The target is the ZHER2 Affibody, an engineered protein derived from Staphylococcus aureus: MGSSHHHHHHLQVDNKFNKEMRNAYWEIALLPNLNNQQKRAFIRSLYDDPSQSANLLAEAKKLNDAQAPK

The starting design is a 92-residue minibinder: NLSPGELEEEARRRKAFSRRMVEKALSLLPPDSEDARNIRKALKEAEKQNALEGAEFLDILVDAIPVMLAGNPEAHKEYAKEKAKEEAELNA

Structure prediction before any mutation:
Amino acid sequence: MGSSHHHHHHLQVDNKFNKEMRNAYWEIALLPNLNNQQKRAFIRSLYDDPSQSANLLAEAKKLNDAQAPK
Amino acid sequence: NLSPGELEEEARRRKAFSRRMVEKALSLLPPDSEDARNIRKALKEAEKQNALEGAEFLDILVDAIPVMLAGNPEAHKEYAKEKAKEEAELNA
Repeated sequence: MGSSHHHHHHLQVDNKFNKEMRNAYWEIALLPNLNNQQKRAFIRSLYDDPSQSANLLAEAKKLNDAQAPK
Repeated sequence: NLSPGELEEEARRRKAFSRRMVEKALSLLPPDSEDARNIRKALKEAEKQNALEGAEFLDILVDAIPVMLAGNPEAHKEYAKEKAKEEAELNA
């Protein structure tokens, strides 16, 4: 348990962020109007900074809506 | 280096391998779990994509499989065994 450099995660706090991150992962992966390169870029950013998961998901949804045919 | 036909064949093999890994993970997850539902949606989406795009899409899922199985050590072990078997067959 204990704190160490970025290799350590507390289960209580990390479980909440892990769940939010996993939700963002799936929502991004399944967006219908992003190509796979775009999906991979957002998902990489999500792993690099999980605290930005809500912002990254919102940006991915915004791009997805902008690329929707109408 | 590779001809267009060789690239297409390689993409088809990659897609098939990644699909089998994703399907194995699906079999190890609770069928009503969020991950299982999302995997089934993703498999349907991959079916609509050409070989290269489908392989790239399924690889996004394959990268996440260890996270999906982390809470179930027996499932993770079974997945790792199947992966090793499939990698050996891919290289045959």

The site lies on the target's helices and combines an aromatic pair, Y25 and W26, with the polar N36 and the positively charged R22 and R40. In the starting design, binder N38 and I39 from helix 2 and L61 and M68 from helix 3 gather around target W26. Binder D35 hydrogen-bonds to the same tryptophan and forms a salt bridge with target R22. Along binder helix 3, E53 and F57 meet target N36, I60 and A64 lie against target Y25, and I60 and D63 contact target R40.

Every structure here is a computed model, and each outcome comes from comparing predicted interfaces, with nothing measured. Each step makes one substitution in the parent, the best binder so far, and the substitution is carried forward only if it improves on that parent.

The N38S variant is predicted to engage the target far less strongly than the parent. Binder N38, on helix 2, rests against target W26. The shorter serine may leave part of the ring uncovered, but the variant cannot be placed reliably on the target.

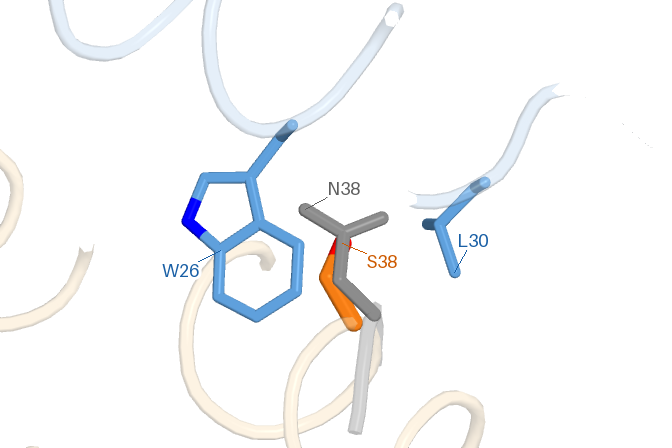
N38S beside target W26 and L30, with the old side chain in gray, the new one in orange and target residues in blue. Throughout, dashed lines are the polar contacts of just the one model drawn; the description keeps to bonds found in a majority of the models.

Predicted binding under Q49T is impaired. Binder Q49 sits in a loop and only grazes target N36. Threonine branches close to the backbone, which could alter the loop, but the modelled complex is too uncertain to show this.

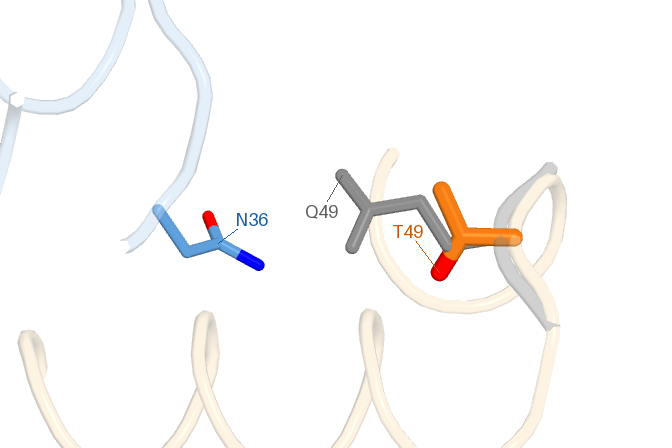
Q49T with target N36.

D35E is computed to be unfavorable for binding. The parent's aspartate, on helix 2, pairs with target R22 and hydrogen-bonds to target W26, whereas the variant has no dependable placement. Glutamate keeps the charge and adds a methylene, which suggests that the position of the carboxylate matters.

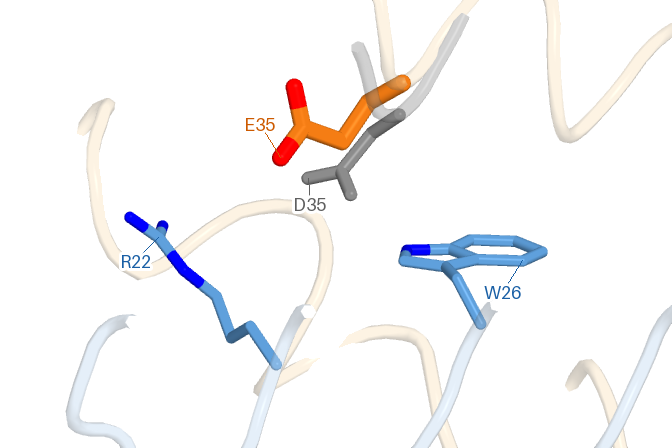
D35E with target R22 and W26.

The V62R variant's predicted affinity decreases. Neither valine nor arginine keeps a contact with the target from this helix 3 position. Binder E56 comes against target N36, while binder I60 loses its packing with target Y25. The effect is probably indirect, perhaps through a change in how helix 3 sits.

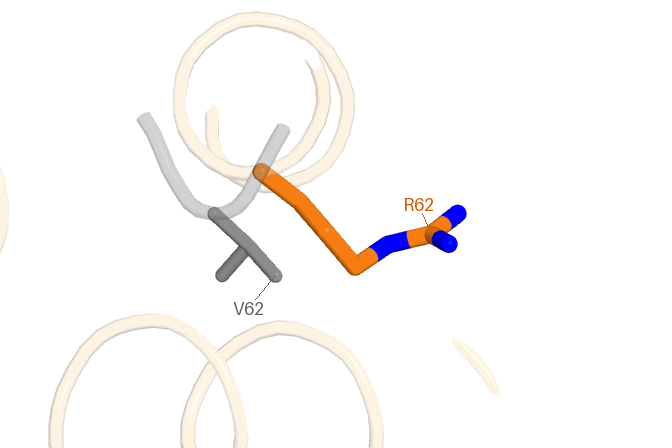
V62R, with no target residue near enough to be drawn.

With D35G, the binder is expected to engage the target less strongly than the parent. Glycine removes the side chain that meets target R22 and W26, and it tends to loosen helices. No trustworthy arrangement emerges for the complex. Taken with D35E, this suggests that the position suits an acid of aspartate's length.

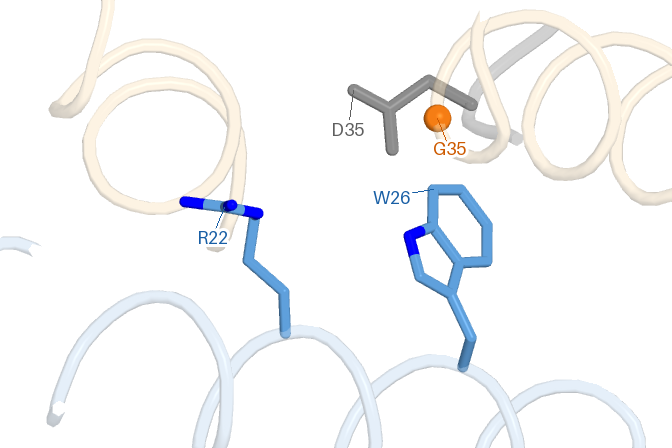
D35G with target R22 and W26.

Modelled binding under V62K is impaired. Binder V62 has no lasting target contact to lose, and the variant's placement is uncertain, so contacts do not explain the result. Since arginine also does worse, a compact nonpolar residue may support the binder better here than a long cationic one.

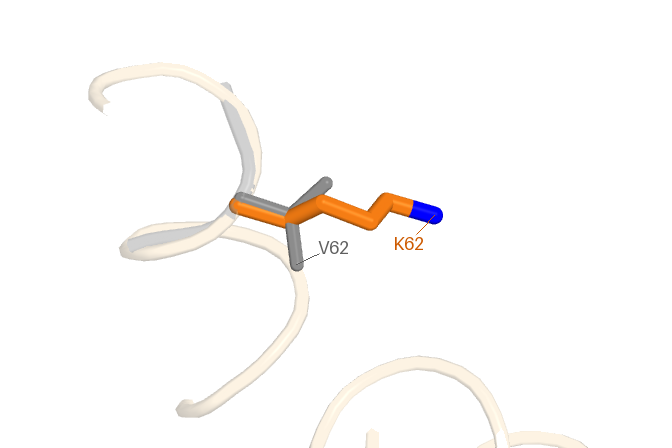
V62K laid onto the parent's pose, with no target residue close enough to draw.

E53Y is predicted to be strongly unfavorable for binding. Binder E53, on helix 3, hydrogen-bonds to target N36, in part through the backbone. With tyrosine, no convincing bound arrangement is found. A bulky ring plausibly fits poorly against this polar stretch of the target.

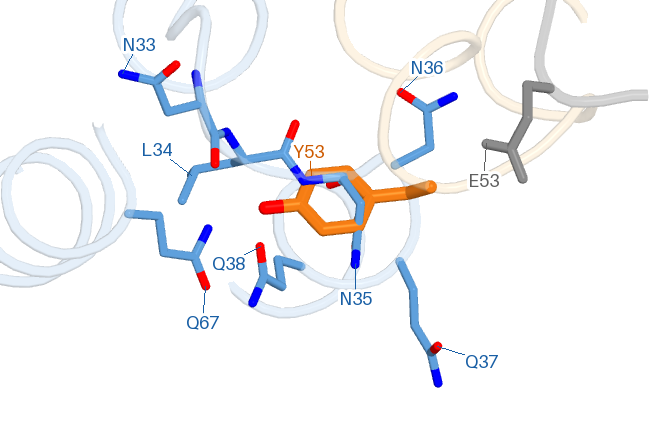
E53Y laid onto the parent's pose, with target residues including N35, N36, Q37 and Q38.

The L61W variant's computed affinity decreases sharply. Binder L61, on helix 3, helps cradle target W26. A much larger indole may crowd the space that the target's own tryptophan occupies, although the variant's model is too uncertain to confirm a clash.

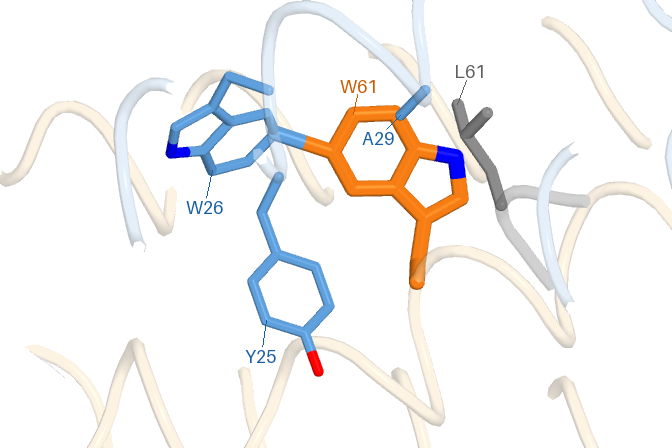
L61W with target Y25, W26 and A29.

The D59E variant is modelled as engaging the target less strongly than the parent. On helix 3, binder D59 only brushes target R40, while the longer glutamate forms a salt bridge with it. That gain does not explain the outcome. The ion pair may return too little to pay for ordering a more flexible side chain.

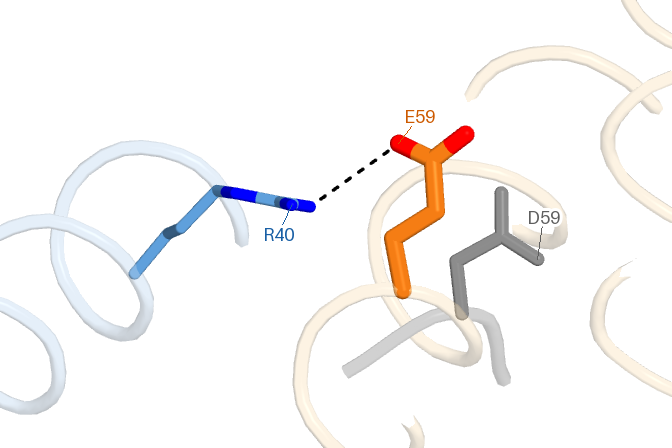
D59E with target R40.

Predicted binding under N38Y is impaired. Tyrosine replaces the small amide beside target W26 with a large ring, and the variant's position on the target is unresolved. With serine also doing worse, the space may be closely matched to asparagine.

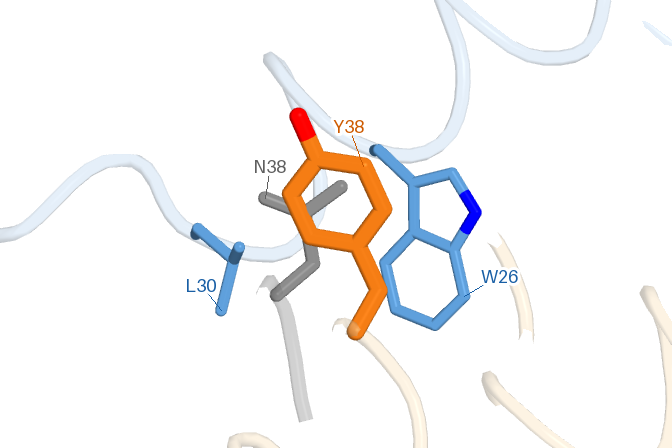
N38Y with target W26 and L30.

L52K is computed to be favorable for binding, and this variant becomes the parent. Neither residue holds a contact with the target from this helix 3 position, but binder D59 now forms a salt bridge with target R40. Lysine may help indirectly by adjusting the helix. The bridge is not a sufficient explanation, since D59E also makes one and fares worse.

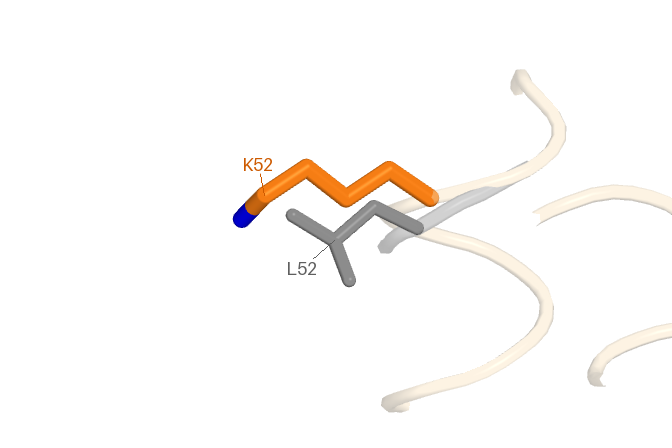
L52K, with no target residue within drawing range.

The Q49M variant's expected affinity decreases. In this parent the loop glutamine has no persistent target contact, and methionine gains none. Binder N38 loses its packing with target L30, binder E53 a hydrogen bond to target N36, and binder I60 its backbone hydrogen bond to target Y25. With Q49T, this hints that glutamine helps position the flanking helices.

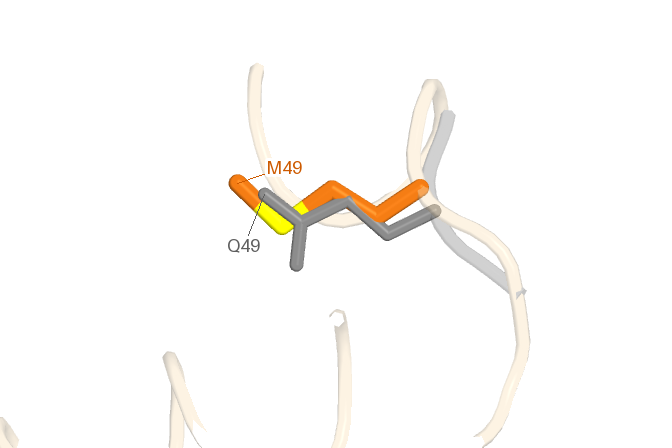
Q49M, with no target residue close enough to appear.

The N38H variant is predicted to engage the target far less strongly than the parent. Histidine touches target W26 and L30, as asparagine does. Binder K41 loses target L30, while binder L61 gains a backbone hydrogen bond to target Y25 and binder V67 reaches target M21. These changes do not readily explain so large a drop, though serine, tyrosine and histidine together suggest that asparagine's particular shape and polarity matter.

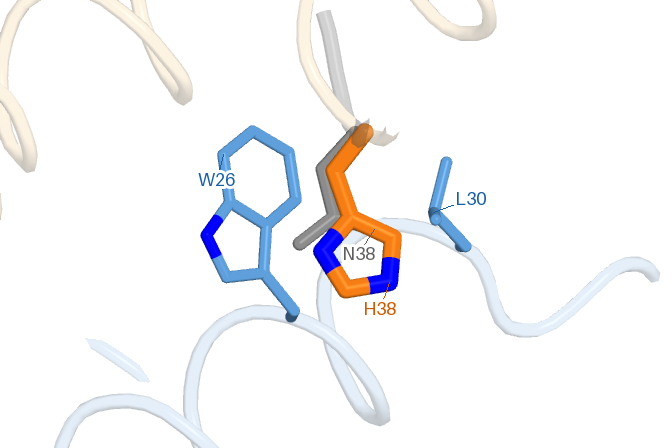
N38H with target W26 and L30.

Modelled binding under A64Y is improved, and the substitution joins L52K in the parent. Alanine, on helix 3, touches only target Y25, while tyrosine lies against both Y25 and W26. Binder M68 loses its contact with target W26. The broad ring probably covers the aromatic pair in a way that a methyl group cannot.

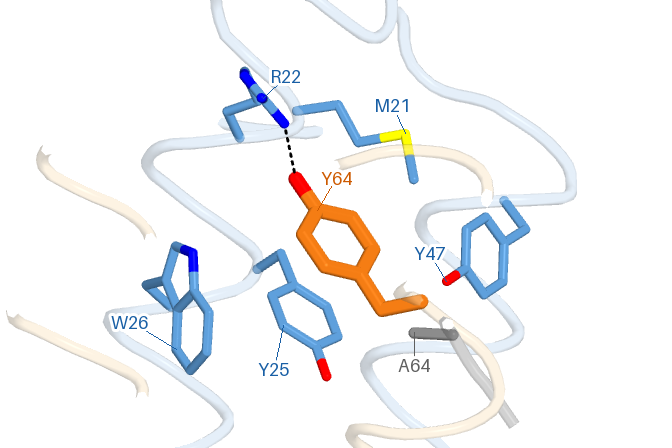
A64Y with target M21, R22, Y25, W26 and Y47.

Y64M is predicted to be strongly unfavorable for binding. Methionine keeps target Y25 but gives up W26. Binder M68 returns to target W26 and binder V67 reaches target Y47, without making up the loss. Tyrosine's advantage over both alanine and methionine suggests that a flat aromatic surface matters more than nonpolar character alone.

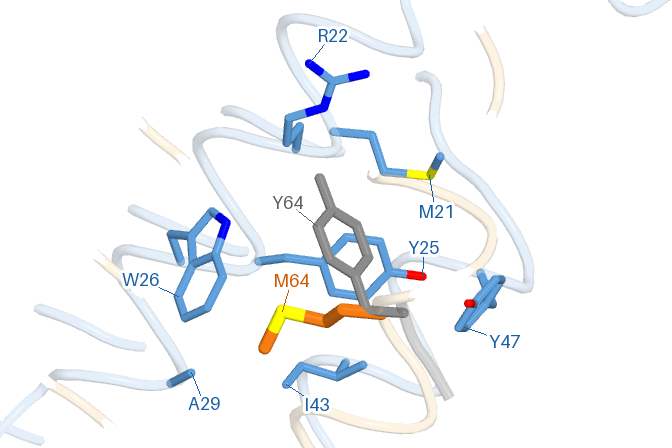
Y64M with target residues including Y25, W26, I43 and Y47.

The E45M variant's computed affinity increases, and it becomes the parent. Binder E45, on helix 2, has no stable target contact, whereas methionine settles against target L30. Binder M68 also regains target W26. A flexible nonpolar side chain likely suits the leucine better than a carboxylate, extending the hydrophobic interface.

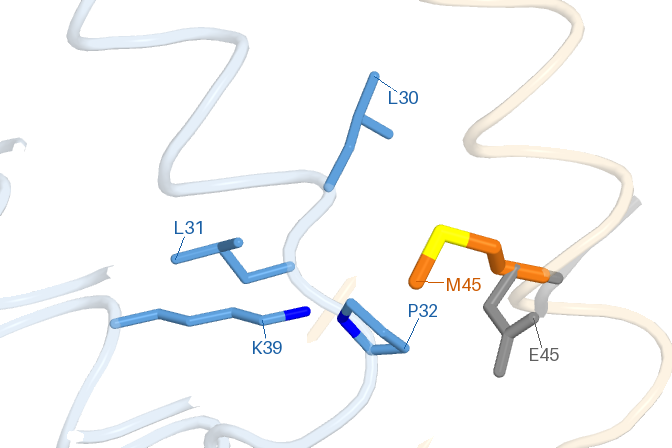
E45M with target L30, L31, P32 and K39.

The E56R variant is expected to engage the target about as strongly as the parent, which is kept. Glutamate, on helix 3, rests against target N36, while arginine only skims N36 and R40. Binder Q49 gains a hydrogen bond to target N36, binder F57 meets the same residue, and binder I60 trades packing with target N36 for Y25. Binder D59 loses its bridge to target R40, and binder M68 leaves target W26. The gains and losses appear to cancel.

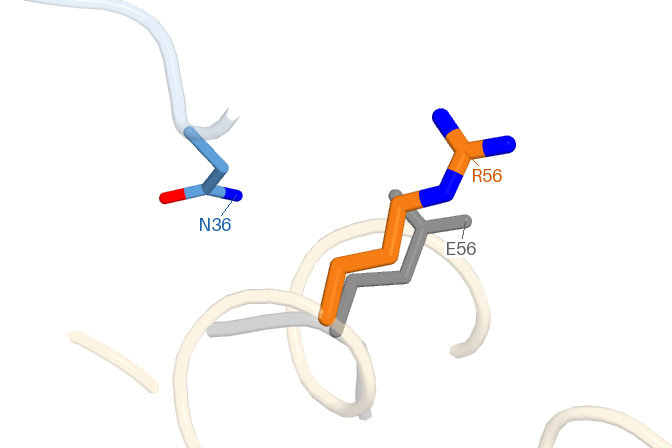
E56R with target N36, the parent laid onto the variant's pose.

Predicted binding under L61V is roughly preserved, and the parent keeps leucine. Both side chains contact target W26. Set beside L61W, this suggests that the position accepts a smaller aliphatic residue but has little room for a large ring.

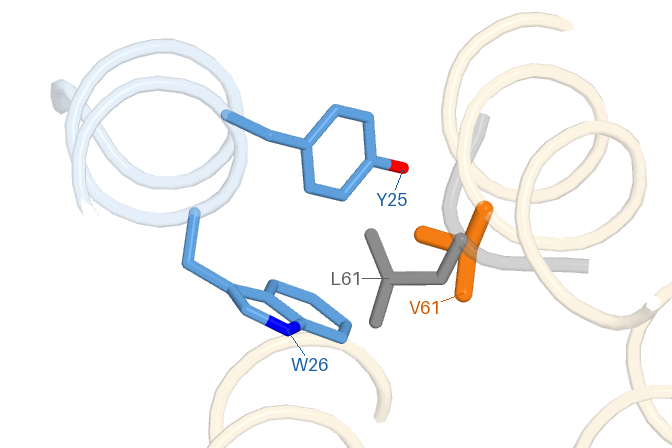
L61V with target Y25 and W26.

The best design carries E45M, L52K and A64Y, has a confidently modelled interface, and is predicted to bind far better than the start: NLSPGELEEEARRRKAFSRRMVEKALSLLPPDSEDARNIRKALKMAEKQNAKEGAEFLDILVDYIPVMLAGNPEAHKEYAKEKAKEEAELNA

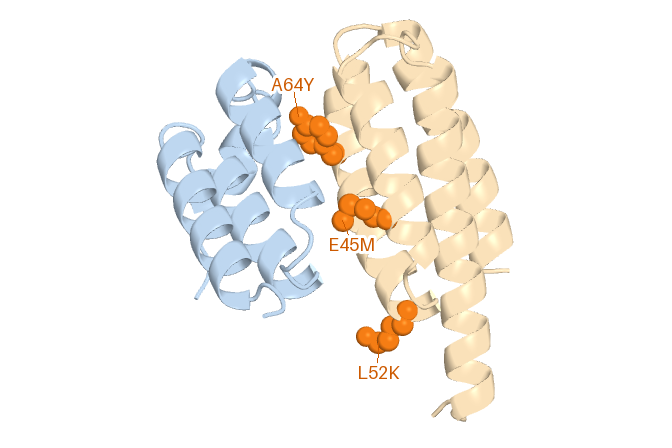
The final complex, with the target in pale blue, the binder in pale orange and the side chains that differ from the start as orange spheres.

The predictions favor a binder that covers target Y25, W26 and L30 closely. Of the residues tried, binder position 64 does best with tyrosine, which in the final design also reaches target Y47. Position 61 suits leucine or valine, joining binder I39 and M68 around target W26, and methionine at 45 joins binder K41 against target L30. The favored polar residues are binder D35 and N38 beside target W26, binder E53 at target N36, and binder D59 and D63 paired with target R40. Binder I60 spans target Y25, N36, K39 and R40, though its importance is untested.

Away from direct contact, the predictions favor lysine at binder position 52, glutamine at 49 and valine at 62. They argue against replacing binder D35 or N38, lengthening D59, placing large rings at 53 or 61, putting long cationic side chains at 62, and removing the aromatic ring at 64.